The target was a DUF4178 domain-containing protein from Betaproteobacteria, or possibly a single domain of it.

Target sequence: MTAQIAEKMIYKGEELSLCDEPLHYYMETIGKDLKLQAPSTALWRGYVGTWTIEDGRLYLVKLKGFKETASGTKEIELGEIFPDYPDGVLAHWYTGELRCPMGGLLEYIHGGYESRYEMDLFLKIDKGVLLSERIVTNGHAEPNAPQGYRIGAMTTFGRK

The starting design was a helical minibinder of 74 residues: MSRKELMERRLYRLLKQFKDKLSDEELKAMAKKIINAKSEEEAKRLIDEFLEKYPTPGAVHFYYHALDLWQRSQ

This is the structural model for those sequences.
Amino acid sequence: MTAQIAEKMIYKGEELSLCDEPLHYYMETIGKDLKLQAPSTALWRGYVGTWTIEDGRLYLVKLKGFKETASGTKEIELGEIFPDYPDGVLAHWYTGELRCPMGGLLEYIHGGYESRYEMDLFLKIDKGVLLSERIVTNGHAEPNAPQGYRIGAMTTFGRK
Amino acid sequence: MSRKELMERRLYRLLKQFKDKLSDEELKAMAKKIINAKSEEEAKRLIDEFLEKYPTPGAVHFYYHALDLWQRSQ
């Protein structure tokens, strides 16, 4: 599996990259097939979500998805999947630990979300409720290392 | 606006998915009734009763959202 485009996490007013796929488990809990199509090998899940933590709960608040139609591939938005949730979609189906890498790139790995960064924020979620957070320091990057999550063969920054 | 009032308004907006079955007044009254539940047990009962009367394919999803708004109003 190639390196994947990260989702977004808005946490305490900061926009972070989210290297997890909380919507993936939606089908297992709700029993509804989203029928999204991968537009590239860097986006196998077929969508990019924007997530927030509001009042200690995990919400999906924005989505750019890709769906095959009779007239070709079309972009779809959150309201086309979840039309009845104008204040965001509570991730009540999700229990797990979310990873948000931060800081400079330490080691590029062309697979999944495996690249290593100076720090990771971990958010422990139980049925959509934030239980705890922790920051793990992994090391110090070179002075001109790319900052923040990146994928692909970026000719300027992507050599490893 | 108080936290309780905000959650009541959000619950009303969530309840609008039933606008083909209920009047706007009935939707507002249900939002107020649920938000004013005095315990989690009462809130769950009110939501369950509502969903029994107005079945929907998204009942599980609605249940968790409505309960969440009540919990946040506390």

The site on the target combined charged strand residues (Glu54 and Arg57, near Asp55 and Tyr59) with a loop running from Pro83 to His92 and the helical residues Tyr26 and Ile30. The binder faced it with its first and fourth helices. Every structure and outcome described here was computed, and none was measured.

Round 1 combined R10K and R72E, which left predicted binding about the same. The binder's Arg10, on the first helix, had formed a salt bridge with target Glu54, and its Arg72, on the fourth, with Glu54 and Asp55. Neither replacement kept a lasting contact. The binder adopted a different pose, however, so the tie said little about the value of these arginines in the original one. The starting design remained the incumbent.

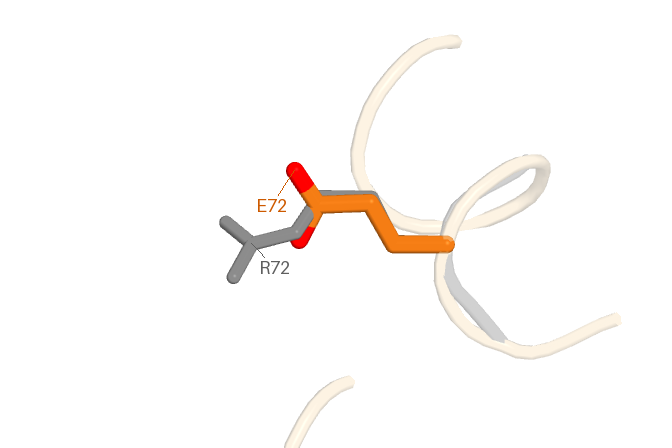
R72E, with the old binder laid onto the new pose, the old side chain gray and the new one orange; target residues, blue in close-ups, are too distant to be drawn here. These views use one predicted model apiece and draw its polar contacts as dashes; the text follows the consensus of the predictions, so the two can differ.

In round 2, L14A and H61D were strongly favored by the calculation, and both were carried forward. Ala14, on the first helix, still rested against target Tyr85, as leucine had. On the fourth helix, His61 had hydrogen-bonded to target His92, whereas Asp61 bonded to both His92 and Tyr26. A carboxylate suits such a pair of donors, and the smaller alanine may have eased the fit around Tyr85, which gained a hydrogen bond with binder Gln17. The two effects could not be separated, and the gain came despite binder His65 losing touch with target Leu90.

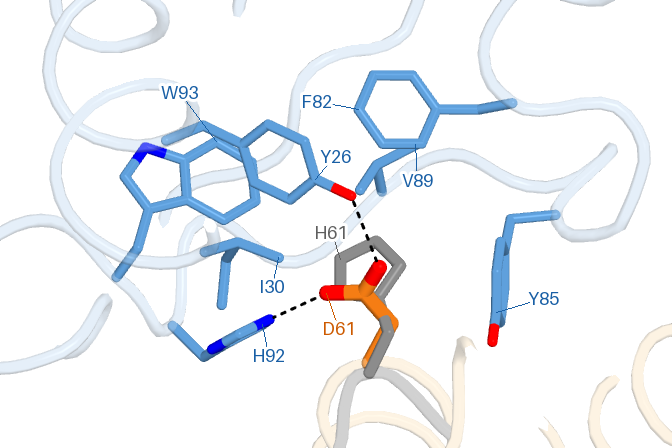
H61D among target residues including Tyr26, Tyr85 and His92.

The pair R3K and H65E, in round 3, was expected to give a much weaker binder. Arg3, on the first helix, had paired with target Asp55, and His65, on the fourth, had lain against target Tyr85. The variant could not be placed reliably. A new negative charge beside an already acidic loop was a plausible cause, though the lysine may have contributed.

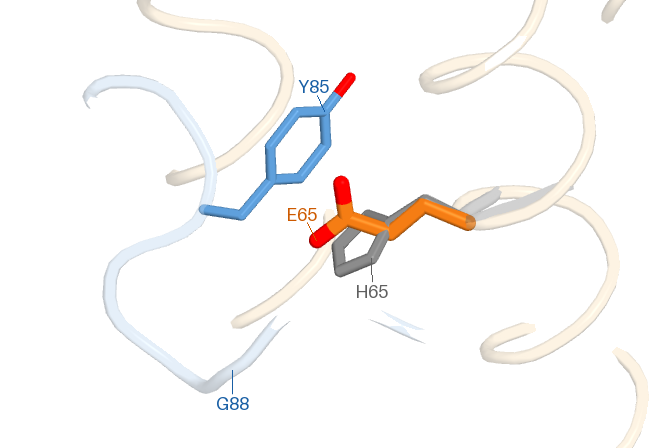
H65E laid onto the earlier design's pose, with target Tyr85 and Gly88.

Round 4 brought G58L and R72N, which the calculation strongly disfavored. Gly58, in a binder loop, had only grazed target Tyr85, while Arg72 had bridged target Glu54 and Asp55 and hydrogen-bonded to Tyr59. No dependable complex emerged. Asparagine lacks the charge and reach of arginine, and replacing glycine may also have strained the loop.

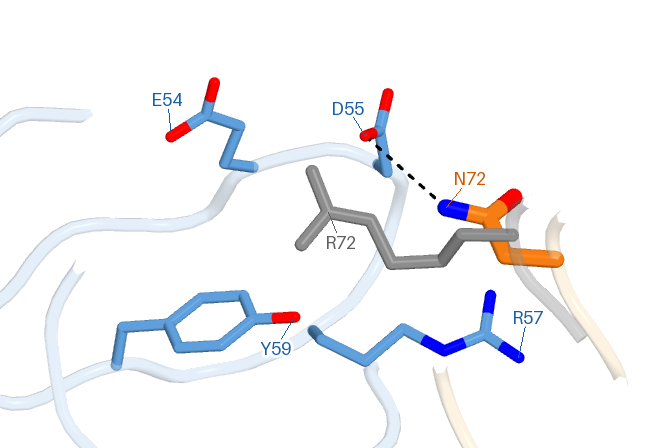
R72N with target Glu54, Asp55, Arg57 and Tyr59.

Q71R, alone in round 5, was predicted to be very harmful. Gln71, on the fourth helix, had hydrogen-bonded to target Arg57, and with arginine there the binding arrangement became uncertain. Repulsion between neighboring positive charges was the natural inference.

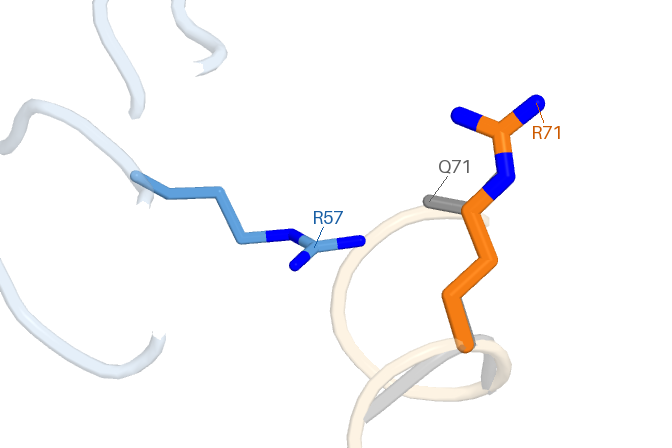
Q71R laid onto the earlier design's pose, beside target Arg57.

With L69F, round 6 produced what was expected to be a stronger binder, and it became the incumbent. Neither leucine nor phenylalanine at this fourth-helix position steadily touched the target. Nearby, however, binder His65 gained packing against target Val89 and Leu90 and recovered a hydrogen bond to the Leu90 backbone, while binder Arg10 lost its bridge to Glu54. The ring probably acted indirectly, by adjusting how the helix sat.

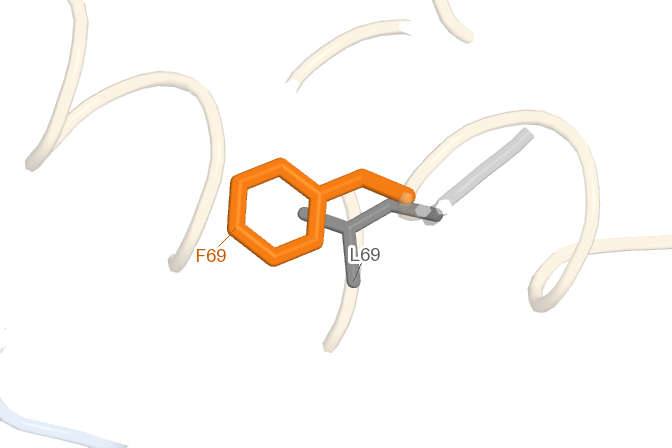
L69F, with no target residue close enough to be drawn.

Round 7 joined R10K to F62H and was strongly disfavored by the calculation. Binder Arg10 had by now formed a salt bridge with target Asp87, which Lys10 scarcely reached. On the fourth helix, Phe62 had bonded to target Tyr85 through its backbone; His62 also bonded to Tyr85 and lay against it and Asp84. Either the lost ion pair or the more polar ring could have been responsible.

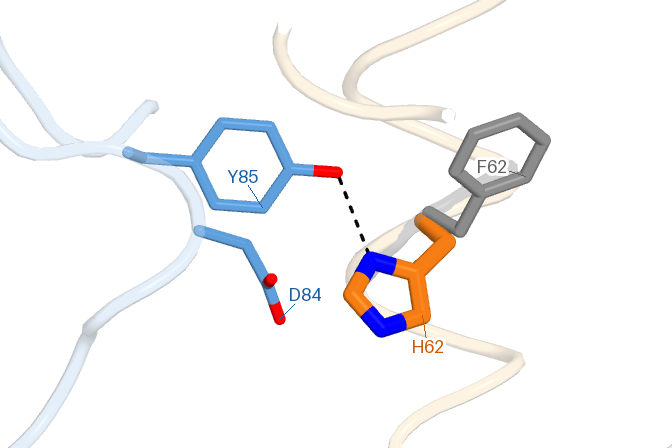
F62H with target Asp84 and Tyr85.

H65E and R72E together, in round 8, were predicted to be very harmful. The incumbent had used His65 to hold the target's loop and Arg72 to pair with Glu54 and Asp55, and the variant found no convincing placement. Both substitutions pointed negative charge toward a largely acidic site, making repulsion likely in the original pose.

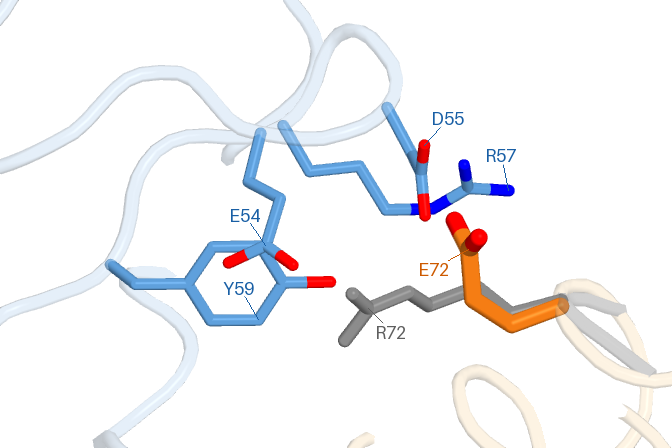
R72E laid onto the earlier design's pose, with target Glu54, Asp55, Arg57 and Tyr59.

Round 9 introduced R10H and Q71D, and a much weaker binder was expected. Asp71 turned the hydrogen bond with target Arg57 into a salt bridge, but His10 only brushed target Asp87, and binder Arg72 lost its bridge to Glu54 and its packing against Tyr59. A new complementary pair apparently could not repay the losses elsewhere.

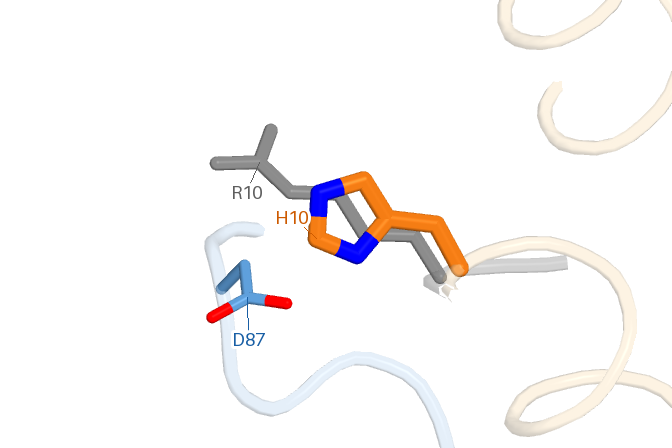
R10H beside target Asp87.

In round 10, R3I and Q71Y were predicted to be harmless but offered no gain, so the incumbent stayed. Ile3 gave up the salt bridge with target Asp55, and Tyr71 made only glancing contact with target Arg57 in place of a hydrogen bond. Both original interactions therefore seemed dispensable, suggesting that Q71R had suffered from what arginine added more than from the removal of glutamine.

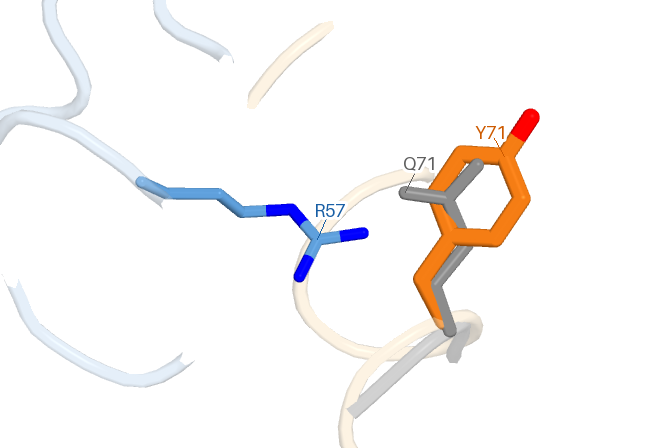
Q71Y beside target Arg57.

The single substitution R10F, in round 11, was strongly disfavored by the calculation. Phenylalanine still lay against target Asp87 but could not pair with its charge. Binder Asp61 also lost packing against Tyr26, and Arg72 its bridge to Glu54. Bulk alone seemed a poor substitute for a long, positive side chain opposite this carboxylate.

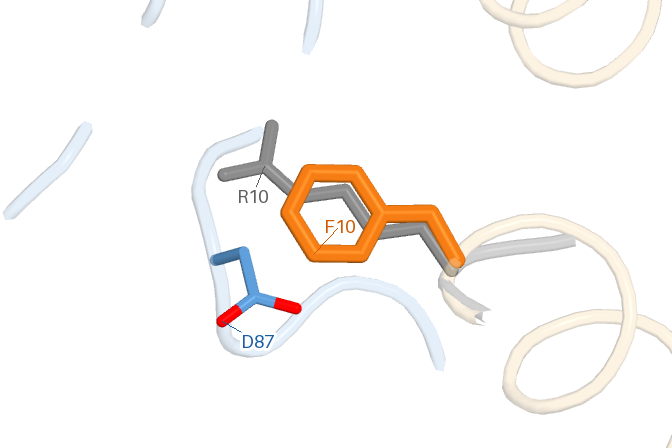
R10F beside target Asp87.

Round 12 paired R10K with H65F, a combination predicted to be very harmful. This time Lys10 kept the salt bridge to target Asp87. Phe65 extended the histidine's packing to target Phe82 and His92 but could not hydrogen-bond to the Leu90 backbone. The bonds from binder Phe62 to Tyr85 and from Arg72 to Glu54 also disappeared. Broader nonpolar contact apparently failed to compensate, though neither substitution was isolated.

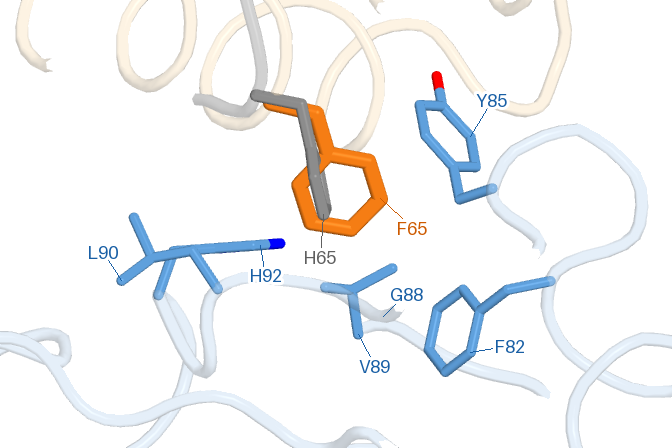
H65F with target residues including Phe82, Tyr85, Val89, Leu90 and His92.

K16Q and E52K, in round 13, were predicted to be helpful, and both entered the incumbent. These positions, on the first and third helices, had no persistent contact with the target before or after. Binder Arg13 lost its salt bridge to target Asp87, and the contacts did not explain the improvement.

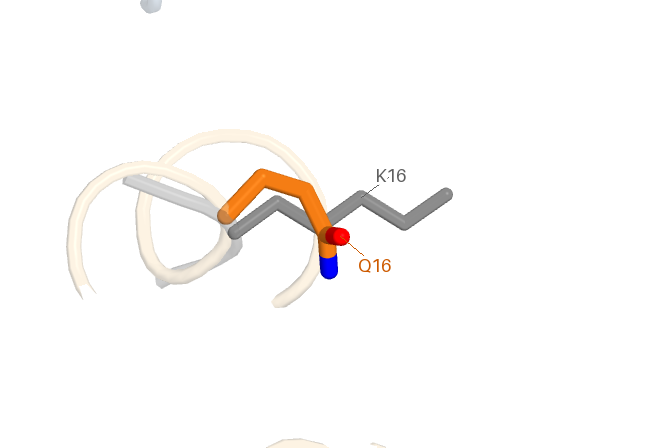
K16Q, with no target residue near enough to be shown.

In round 14, H65P gave a variant expected to be a far weaker binder. Proline still touched target Tyr85 but lost Val89 and Leu90, including the backbone hydrogen bond. Binder Asp61 and Phe69 made new contacts with Tyr85 as Phe62 lost its own. Proline lacks the amide hydrogen that a helix uses, so local distortion may have added to the cost.

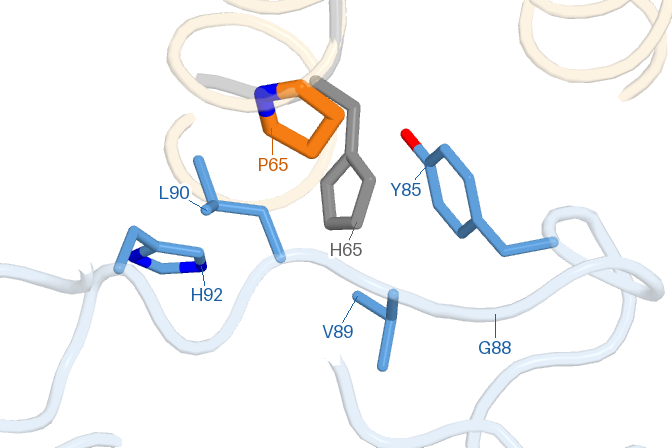
H65P with target Tyr85, Gly88, Val89, Leu90 and His92.

D68F followed in round 15, and the calculation strongly disfavored it. Asp68, on the fourth helix, had formed a salt bridge with target Arg57 and a hydrogen bond with Tyr59. Phenylalanine lay against both, and against Asp55 and Leu90, but made neither bond. Binder Arg72 also lost hold of Tyr59. This polar patch appeared to need a matching charge and acceptor more than a large surface.

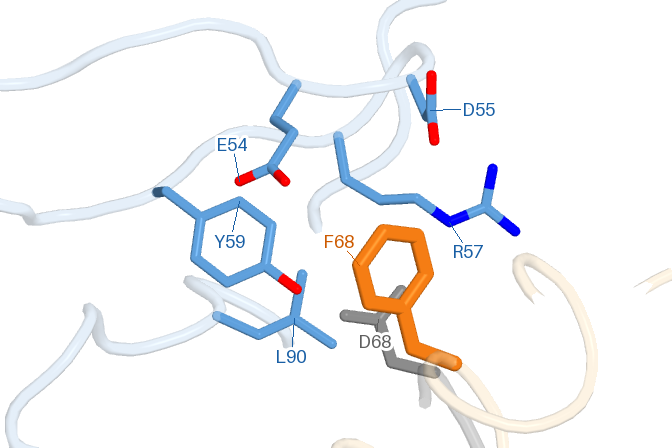
D68F with target Glu54, Asp55, Arg57, Tyr59 and Leu90.

Round 16 tested V60Y with H65L, and the pair was predicted to be very harmful. Tyr60, early in the fourth helix, leaned on target Ile30 as valine had. Leu65 kept only target Tyr85, losing Val89 and Leu90, and binder Arg10 switched its salt bridge from Asp87 to Glu54. The contacts pointed toward position 65, without clearing the tyrosine.

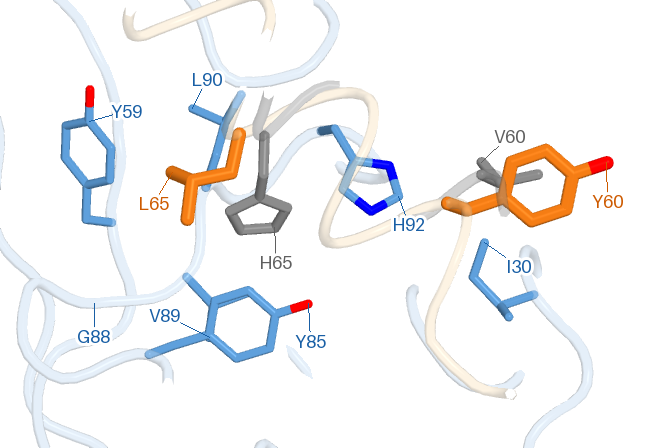
H65L and V60Y with target residues including Ile30, Tyr85, Val89 and Leu90.

From Q17E and R72E, in round 17, a much weaker binder was expected. Gln17, on the first helix, had rested against target Asp84, and Arg72 had paired with target Glu54 and Asp55. No trustworthy pose was obtained. Each glutamate would have faced a like charge, so either could have unsettled the complex.

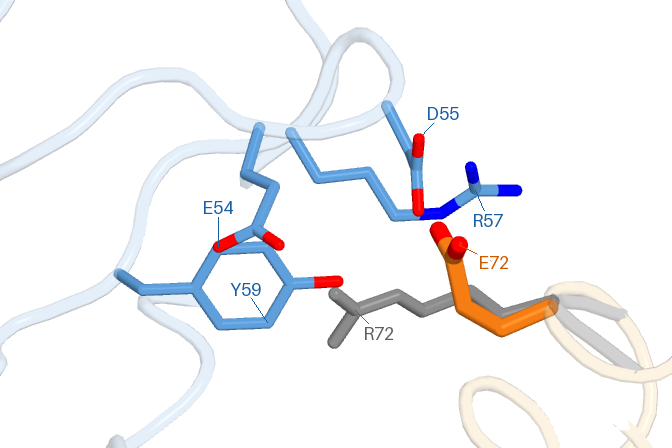
R72E laid onto the earlier design's pose, with target Glu54, Asp55, Arg57 and Tyr59.

H65I, by itself in round 18, was strongly disfavored by the calculation. Isoleucine retained contact with target Tyr85 but lost the packing against Val89 and Leu90 and the backbone hydrogen bond. Binder Arg10 again traded Asp87 for Glu54. The result suggested that histidine's value lay in combining a flat ring with a hydrogen-bonding nitrogen.

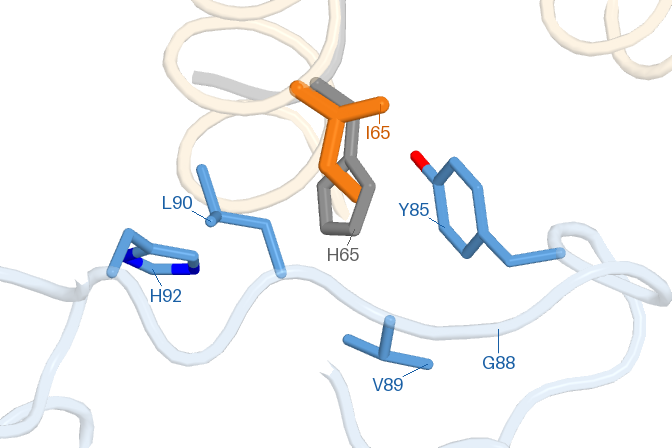
H65I with target Tyr85, Gly88, Val89, Leu90 and His92.

The best design overall was the incumbent from round 13, carrying L14A, K16Q, E52K, H61D and L69F. It was expected to be a far stronger binder than the starting design, and its interface was modelled with confidence.

Final sequence: MSRKELMERRLYRALQQFKDKLSDEELKAMAKKIINAKSEEEAKRLIDEFLKKYPTPGAVDFYYHALDFWQRSQ

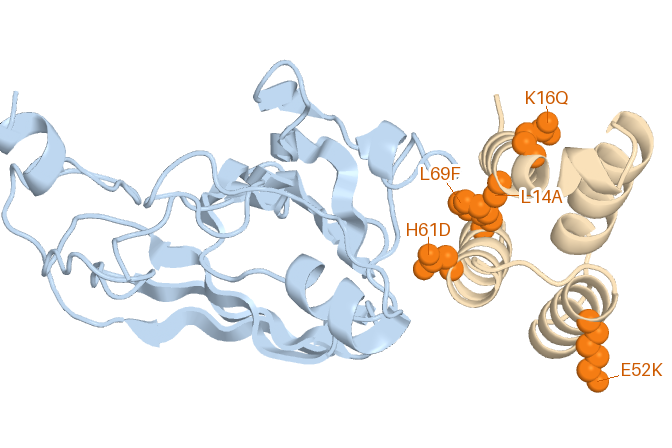
The whole final complex, with the target pale blue, the binder pale orange and the side chains that differ from the start as orange spheres.

The predictions favored a binder whose fourth helix matched the target's polar groups closely. That meant aspartate at position 61 for target Tyr26 and His92, histidine at 65 for Tyr85, Val89 and the Leu90 backbone, aspartate at 68 for Arg57 and Tyr59, and arginine at 72 for Glu54, Asp55 and Tyr59. Binder Val60 and Tyr64 added packing against Ile30 and His92, respectively. On the first helix, the calculation preferred arginine at 10, opposite target Asp87, and alanine at 14, against Tyr85, although Ala14 and Asp61 were only assessed together. Away from direct contact, it favored Phe69 and the pair Gln16 and Lys52, while positions 3 and 71 tolerated isoleucine and tyrosine.

The predictions argued against a positive charge at binder position 71, facing target Arg57, and, in this pose, against acidic side chains at 17, 65 or 72, though those were tried only in combinations. They also disfavored proline at 65 and nonpolar replacements at 10, 65 or 68, even when the new side chain touched more of the target.